Mutations in a nanobody against a DUF2185 domain-containing protein

The surface covered by the binder was a patch of short strands bordered by loops and helices. Small and aliphatic side chains dominated the strands, while the rim carried several acidic residues and some arginine. The target was a DUF2185 domain-containing protein from Comamonadaceae, possibly a single domain of it. All structures and changes in binding came from computational modelling, and none was measured.

Target sequence: MTWNFLQPRNLAVITTNRVVAGENEVLHVSHDEDDGGWQFLDGAAFAEADALVVGLGRMIDSDPTLAELADLPEGFVAKRRSKSDAWVRERRV

Starting nanobody: QVQLVESGGGLVQAGGSLRLSCAASGSSLSIDSVGWYRQAPGKQRELVAAILSRGRKFYADSVKGRFTLSRDNAKNTVYLQMNSLKPEDTAVYYCNVDFEEDYWGQGTQVTVSS

Predicted starting complex, target first:
Amino acid sequence: MTWNFLQPRNLAVITTNRVVAGENEVLHVSHDEDDGGWQFLDGAAFAEADALVVGLGRMIDSDPTLAELADLPEGFVAKRRSKSDAWVRERRV
Amino acid sequence: QVQLVESGGGLVQAGGSLRLSCAASGSSLSIDSVGWYRQAPGKQRELVAAILSRGRKFYADSVKGRFTLSRDNAKNTVYLQMNSLKPEDTAVYYCNVDFEEDYWGQGTQVTVSS
């Protein structure tokens, strides 16, 4: 897989322990307008104790279906019901 | 292989201060992104502070206003200044500046006495 993100592989992104452990799938992704940051979440309730900071490349390597979101603009969220479903993109109000 | 060295821990009375250091040796990686974590006995490791994209800083609610991240690019080193320390801050503190690999060093022990 070629690297299609504008951001480098070592960009710090937020995810959860359960996503990194492979227990939950990434179902909610945001590309934040305020700081250009990315969040890769499973859509469940999110607590600070569950937060983990990893490199963007780590997320894409663990789930190549996330590479489709390389062109997700700042200020947008992508959501899906499962790893086999299509992403639905929407602007964060 | 990247080696992370955490230092600056110690025993301090409540209300005191410590400055932790995270240095990456043998690495060509820039310290643009870093996460500081802590783990108390019997608890899961939790994110305490991070430098995010464009230099934005993240702090857990439990440490906001007390902990401050900074970096010295010339020394390839990131610091965590911890002020107004409380006994609940007692933990082993770890940094992670190599997000391509899931390495955790020995960390640096912080003990806050009441």

Numbering ran sequentially along each chain, without an antibody scheme. Every step mutated the baseline, the best nanobody so far, and was compared with it. The starting design could not be placed reliably on the target, so its contacts were unknown.

The first step changed Leu52 to Phe in CDR2 and Phe99 to Tyr in CDR3. Predicted affinity was lower, and the pair was dropped. The placement stayed uncertain, leaving no contacts to explain the loss.

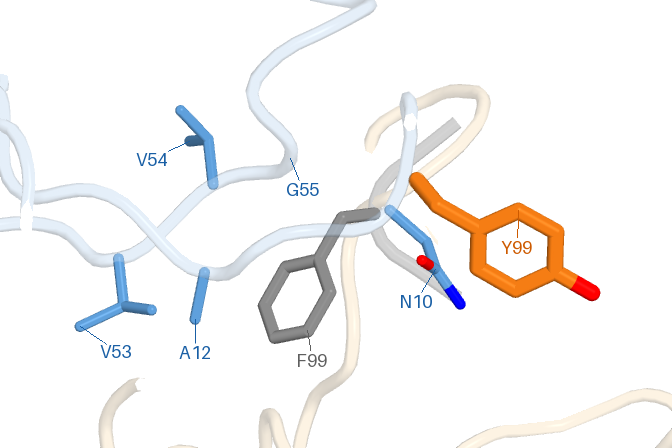
Phe99 to Tyr with target Asn10, Ala12 and Val53 to Gly55; the old side chain is gray, the new one orange and the target's residues blue. Here and below, any dashes link polar atoms that lie close in one sampled model; the text counts only contacts that most of the models share.

The next step combined Leu52 to Met, Ser53 to Gly and Glu100 to Ala. The modelled interaction got weaker. Again no dependable binding position emerged, and the three effects could not be separated.

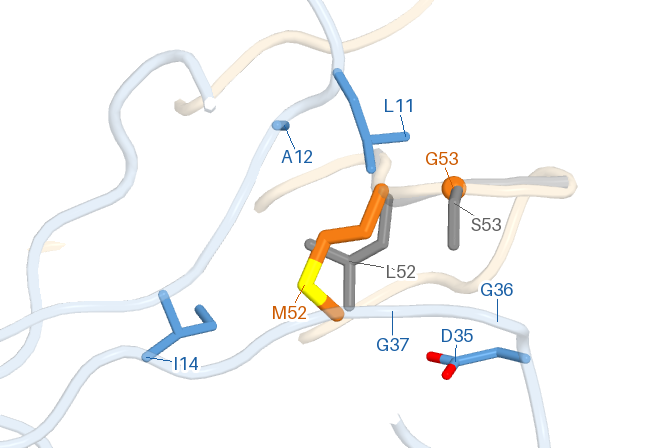
Ser53 to Gly and Leu52 to Met, with target Leu11, Ala12, Ile14 and Asp35 to Gly37.

Phe99 to Ser, made alone, exchanged an aromatic ring for a small polar group. It was expected to reduce affinity. Losing hydrophobic surface may have mattered, but the model was too uncertain to show where.

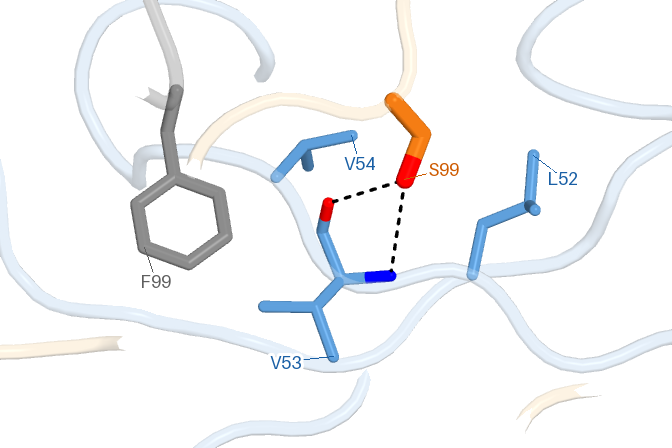
Phe99 to Ser, the old binder laid onto the new pose, with target Leu52, Val53 and Val54.

Arg54 to Asn shortened a CDR2 side chain and removed its charge. Predicted affinity fell. The complex remained ill defined, although a positive charge would plausibly suit this acidic target.

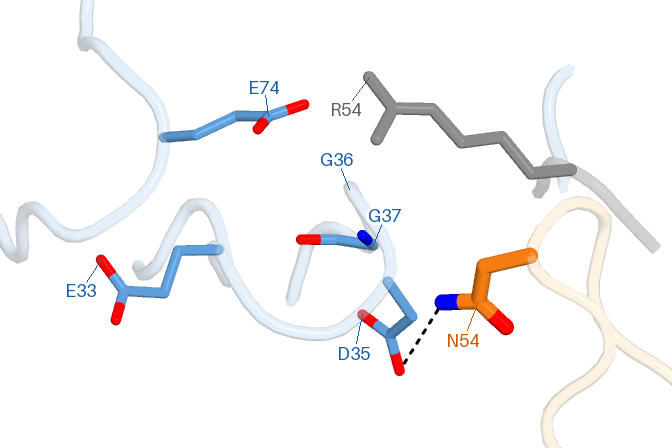
Arg54 to Asn with target Glu33, Asp35, Gly36, Gly37 and Glu74.

Three large side chains then came in together: Ile51 to Arg, Leu52 to Trp and Glu100 to Trp. The modelled interaction weakened, and the added bulk did not settle the nanobody on any site.

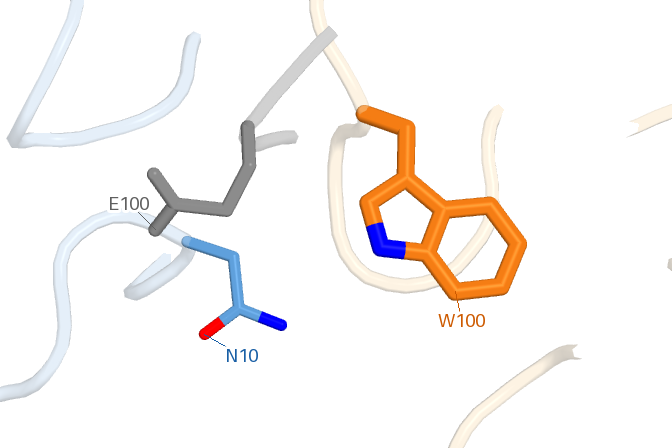
Glu100 to Trp, the old binder laid onto the new pose, with target Asn10.

Ser53 to His was paired with Phe99 to Tyr. Predicted affinity was lower, with no trustworthy contacts to suggest why. The starting design remained the baseline.

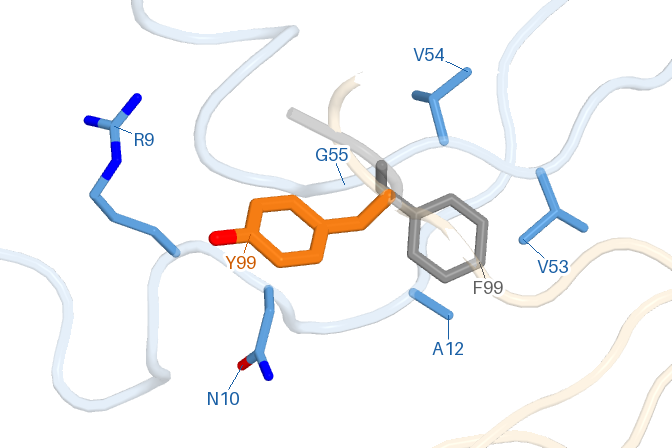
Phe99 to Tyr with target Arg9, Asn10, Ala12 and Val53 to Gly55.

Ser53 to Gly was then made by itself. It was expected to enhance affinity and became the baseline. The nanobody now took a well-defined position, with Gly53 just grazing target Leu11, Ala12 and Asp35. Glycine may have let CDR2 turn more easily or sit closer to the target. Its earlier companions, Met52 and Ala100, had apparently masked the benefit.

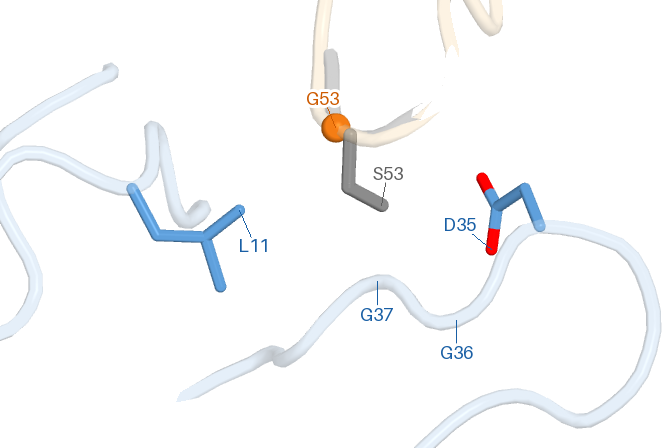
Ser53 to Gly with target Leu11 and Asp35 to Gly37.

The following step made Arg54 to Ser, Phe58 to Trp and Glu100 to Lys. Arg54 had lain against target Asp35 and Gly36 and formed a salt bridge with target Glu74. Phe58 had brushed target Glu48, and Glu100 had paired with target Arg9. Predicted affinity was much lower, and the placement became unreliable again. Removing both salt bridges was a likely cause, though no mutation was isolated.

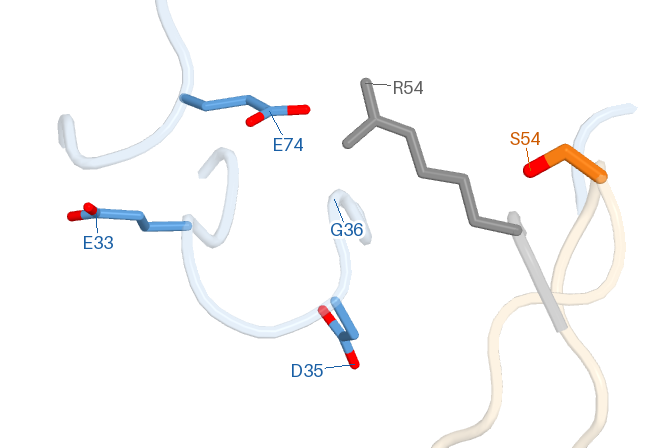
Arg54 to Ser with target Glu33, Asp35, Gly36 and Glu74.

Ser33 to Phe in CDR1 came with Arg56 to Lys and Phe99 to Ile. Ser33 had only skimmed target Ala12, Arg56 had formed a salt bridge with target Asp35, and Phe99 had covered target Asn10, Ala12 and Val53 to Gly55. The modelled interaction got far weaker and lost its defined geometry. Crowding at position 33, poorer coverage by isoleucine and lysine's shorter reach could each have contributed.

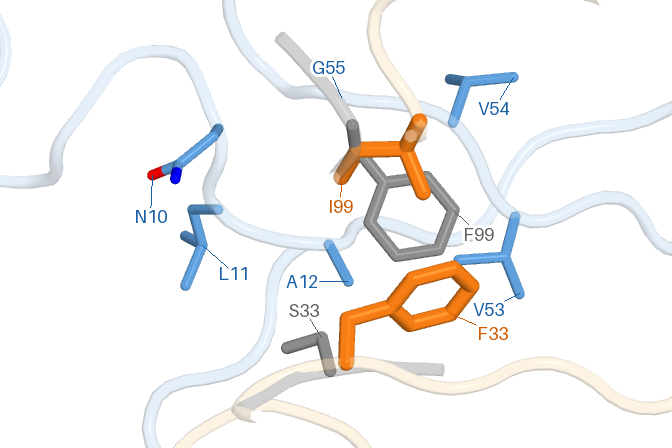
Phe99 to Ile and Ser33 to Phe, with target Asn10 to Ala12 and Val53 to Gly55.

Ser33 to Pro, Phe99 to Tyr and Asp102 to Leu were tried on the same baseline, where Asp102 had formed a salt bridge with target Arg58. Predicted affinity was higher, and all three were carried forward. The nanobody shifted. Pro33 settled against target Asn10, Ala12, Val54 and Gly55, much of the patch Phe99 had covered, while Tyr99 kept no consistent contact. Leu102 rested against target Arg58.

Elsewhere, binder Arg54 gained a hydrogen bond between its backbone and that of target Asp35. Binder Asp98 reached target Val54 and hydrogen-bonded to the backbone of target Gly55. Binder Glu100 lost target Arg9, and binder Asp61 lost a backbone hydrogen bond to target Glu48. Proline's compact, rigid ring seemed well suited to the small residues beneath it, but the gain belonged to the three mutations jointly.

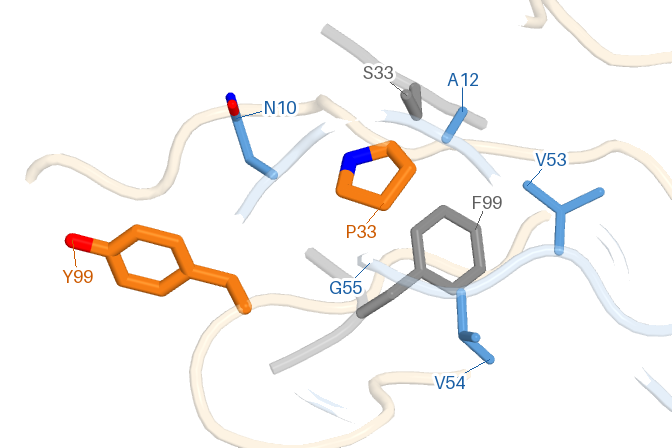
Ser33 to Pro and Phe99 to Tyr, the old binder laid onto the new pose, with target Asn10, Ala12 and Val53 to Gly55.

Next came Leu52 to Ile and Asp98 to Tyr. Binder Leu52 had nestled against target Ala12, Ile14 and Val53. Asp98, besides its contacts with target Val54 and Gly55, had formed a salt bridge with target Arg58. The pair was expected to reduce affinity sharply. Ile52 kept only target Ile14. Tyr98 lay against target Asn10, Val54 and Gly55 and hydrogen-bonded to the Asn10 backbone, but neither it nor Leu102 held target Arg58. The new bond apparently could not repay the lost charge pair and hydrophobic packing.

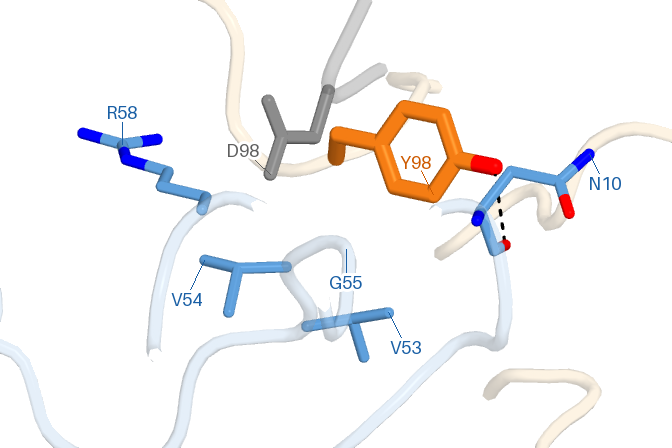
Asp98 to Tyr with target Asn10, Val53 to Gly55 and Arg58.

Pro33 to Arg and Asp98 to Ser replaced two residues that had both touched target Val54 and Gly55. Predicted affinity dropped steeply, and no reliable arrangement remained. Arginine was probably too large for the proline's site, and serine lacked the charge to pair with target Arg58.

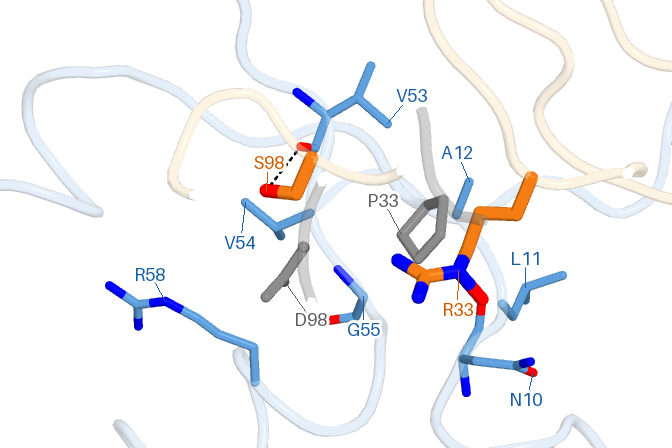
Pro33 to Arg and Asp98 to Ser, with target Asn10 to Ala12, Val53 to Gly55 and Arg58.

Asp32 to Asn and Pro33 to Leu altered neighbours in CDR1. Asp32 had made only glancing contact with target Asn10, whereas Pro33 had sat firmly on the strand patch. The modelled interaction became much weaker, and its geometry uncertain. Hydrophobic character alone seemed insufficient at position 33, although Asn32 may have shared the blame.

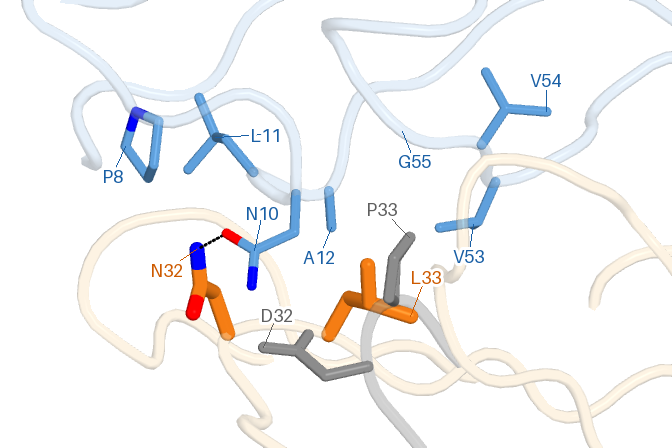
Pro33 to Leu and Asp32 to Asn, with target Pro8, Asn10 to Ala12 and Val53 to Gly55.

Glu101 to Thr changed a CDR3 residue at the fringe of target Arg58. Predicted affinity was essentially unchanged, and the baseline was kept. Thr101 stayed equally peripheral, while Leu102 picked up target Val54. The charge at position 101 evidently added little.

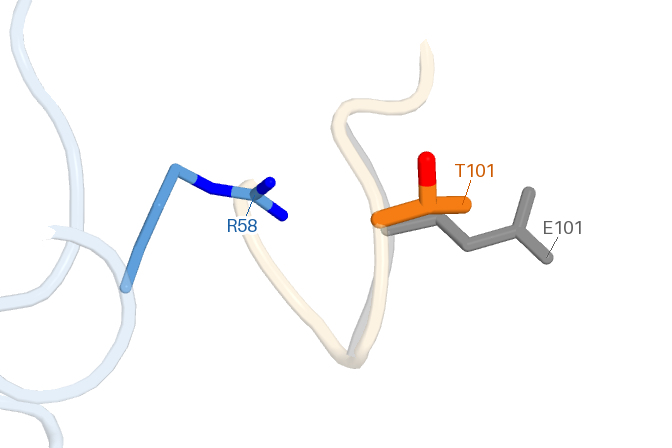
Glu101 to Thr with target Arg58.

Pro33 to Arg was then made alone, at the contact with target Asn10, Ala12, Val54 and Gly55. Predicted affinity was far lower. This mutation was enough to leave the nanobody without a dependable position, suggesting that a long, charged side chain could not be accommodated there.

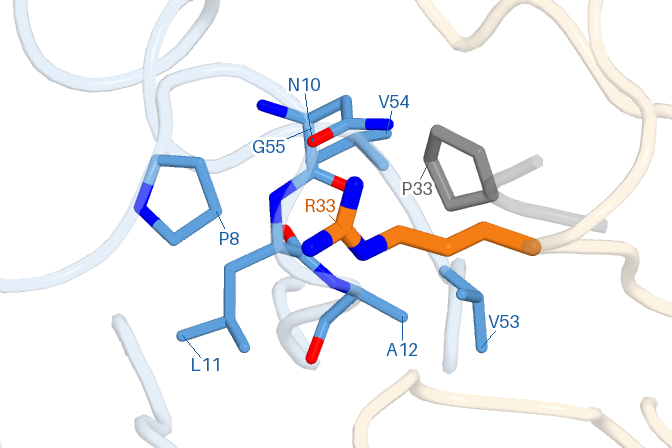
Pro33 to Arg, the variant laid onto the earlier design's pose, with target Pro8, Asn10 to Ala12 and Val53 to Gly55.

Pro33 to Ala, at the same contact, was combined with Arg56 to Lys, at the salt bridge to target Asp35. The modelled interaction weakened greatly, and the contacts could no longer be trusted. Alanine offered less surface and rigidity than proline, and lysine lacked arginine's broad hydrogen-bonding group, so either could have been responsible.

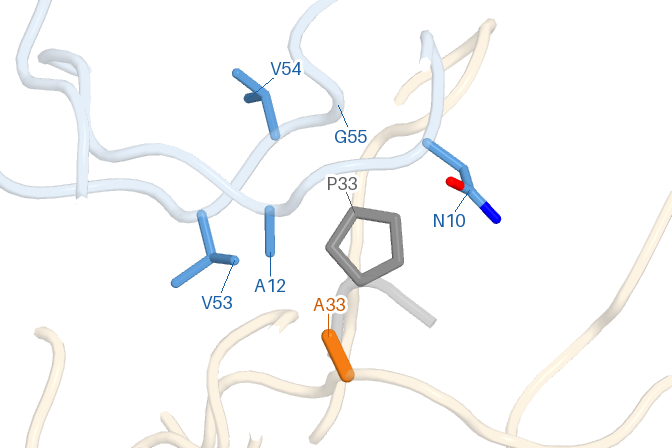
Pro33 to Ala with target Asn10, Ala12 and Val53 to Gly55.

Arg54 to Ser was paired with Asp98 to Pro. Arg54 had held target Asp35 and Glu74, and Asp98 had held target Val54, Gly55 and Arg58. The step was expected to reduce affinity severely. The placement turned uncertain, probably because both CDR2 and CDR3 had lost a salt bridge.

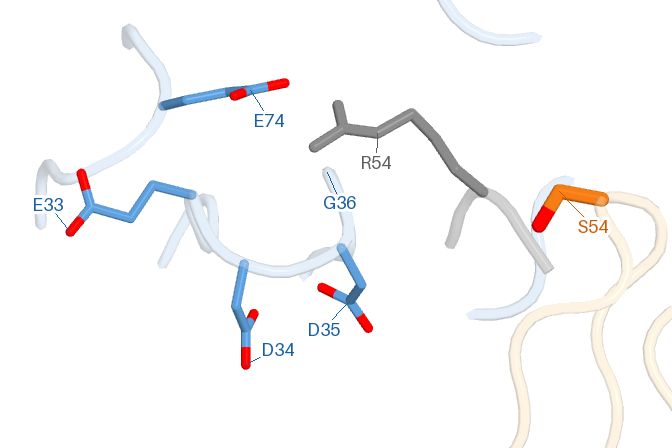
Arg54 to Ser, the variant laid onto the earlier design's pose, with target Glu33 to Gly36 and Glu74.

Phe58 to Tyr and Glu100 to Gln followed. Since the shift, Phe58 had made no lasting contact, and Glu100 had only grazed target Arg58. The modelled interaction got stronger, and both mutations joined the baseline. Tyr58 hydrogen-bonded to target Glu48, while Gln100 remained marginal. The framework also closed on that glutamate: binder Glu46 and Ala60 lay against it, and binder Leu47 made a backbone-to-backbone hydrogen bond with it. The added hydroxyl was the likelier cause, though it was never tested alone.

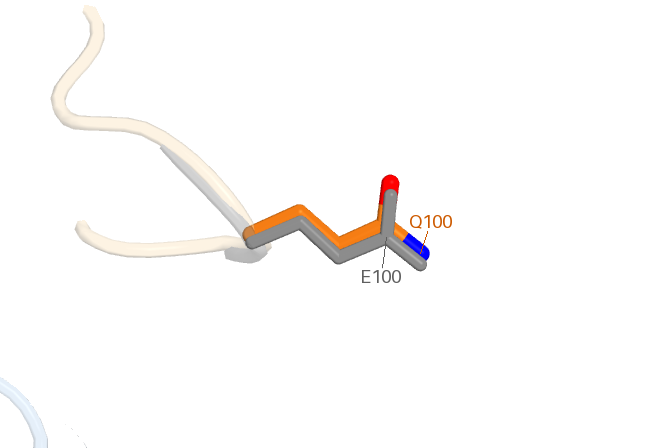
Glu100 to Gln, with no target residue close enough to be drawn.

Lys57 to Ile came with Gln100 back to Glu. Lys57 had no regular partner, and Gln100 had been at the edge of target Arg58. Predicted affinity stayed about the same, so neither was kept. Ile57 also found no partner, and Glu100 made a backbone hydrogen bond to target Arg58. Binder Ala50 reached target Val53, and binder Asp61 regained its bond to target Glu48, without net benefit. Restoring Glu100 at no apparent cost was consistent with Tyr58 having driven the previous gain.

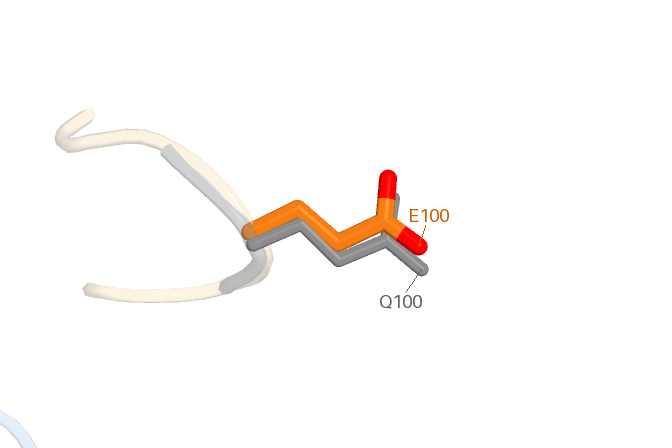
Gln100 to Glu, with no target residue near enough to be drawn.

The best design therefore carried Ser33 to Pro, Ser53 to Gly, Phe58 to Tyr, Phe99 to Tyr, Glu100 to Gln and Asp102 to Leu. Its predicted affinity was far higher than the start's, and its interface was modelled with confidence.

Final nanobody: QVQLVESGGGLVQAGGSLRLSCAASGSSLSIDPVGWYRQAPGKQRELVAAILGRGRKYYADSVKGRFTLSRDNAKNTVYLQMNSLKPEDTAVYYCNVDYQELYWGQGTQVTVSS

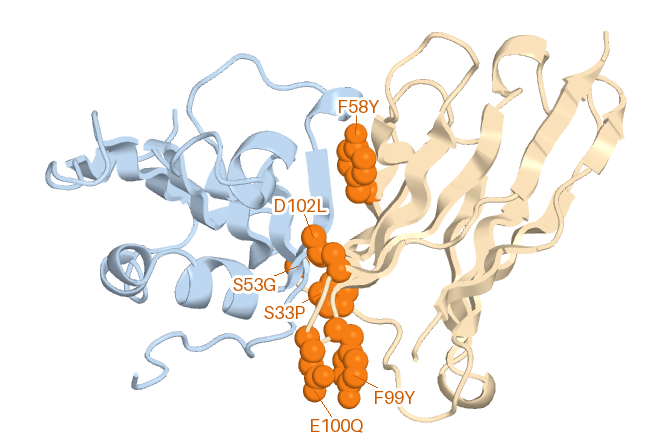
The whole final complex, with the target pale blue, the binder pale orange and side chains that differ from the start as orange spheres.

The predictions favored compact, nonpolar side chains over the target's strands: Pro33 on target Asn10, Ala12, Val54 and Gly55, and binder Leu52 on target Ala12, Ile14 and Val53, with glycine beside it at position 53. The framework extended this cover, with Tyr37 and Trp104 against target Leu52, Leu47 against target Ala51 and Val53, and Gln44 against target Ala49. Tyr37 also hydrogen-bonded to the backbone of target Val53.

At the rim they favored matched polar partners: Arg54 and Arg56 for target Glu74 and Asp35, Asp98 with Leu102 alongside for target Arg58, and Tyr58 for target Glu48. Binder positions 57, 100 and 101 looked more tolerant in the final pose. The changes to avoid were bulk at position 33, most clearly arginine, and replacement of binder Leu52, Arg54, Arg56 or Asp98. Every variant that replaced one of those four had lower predicted affinity, although only Arg54 was ever mutated alone.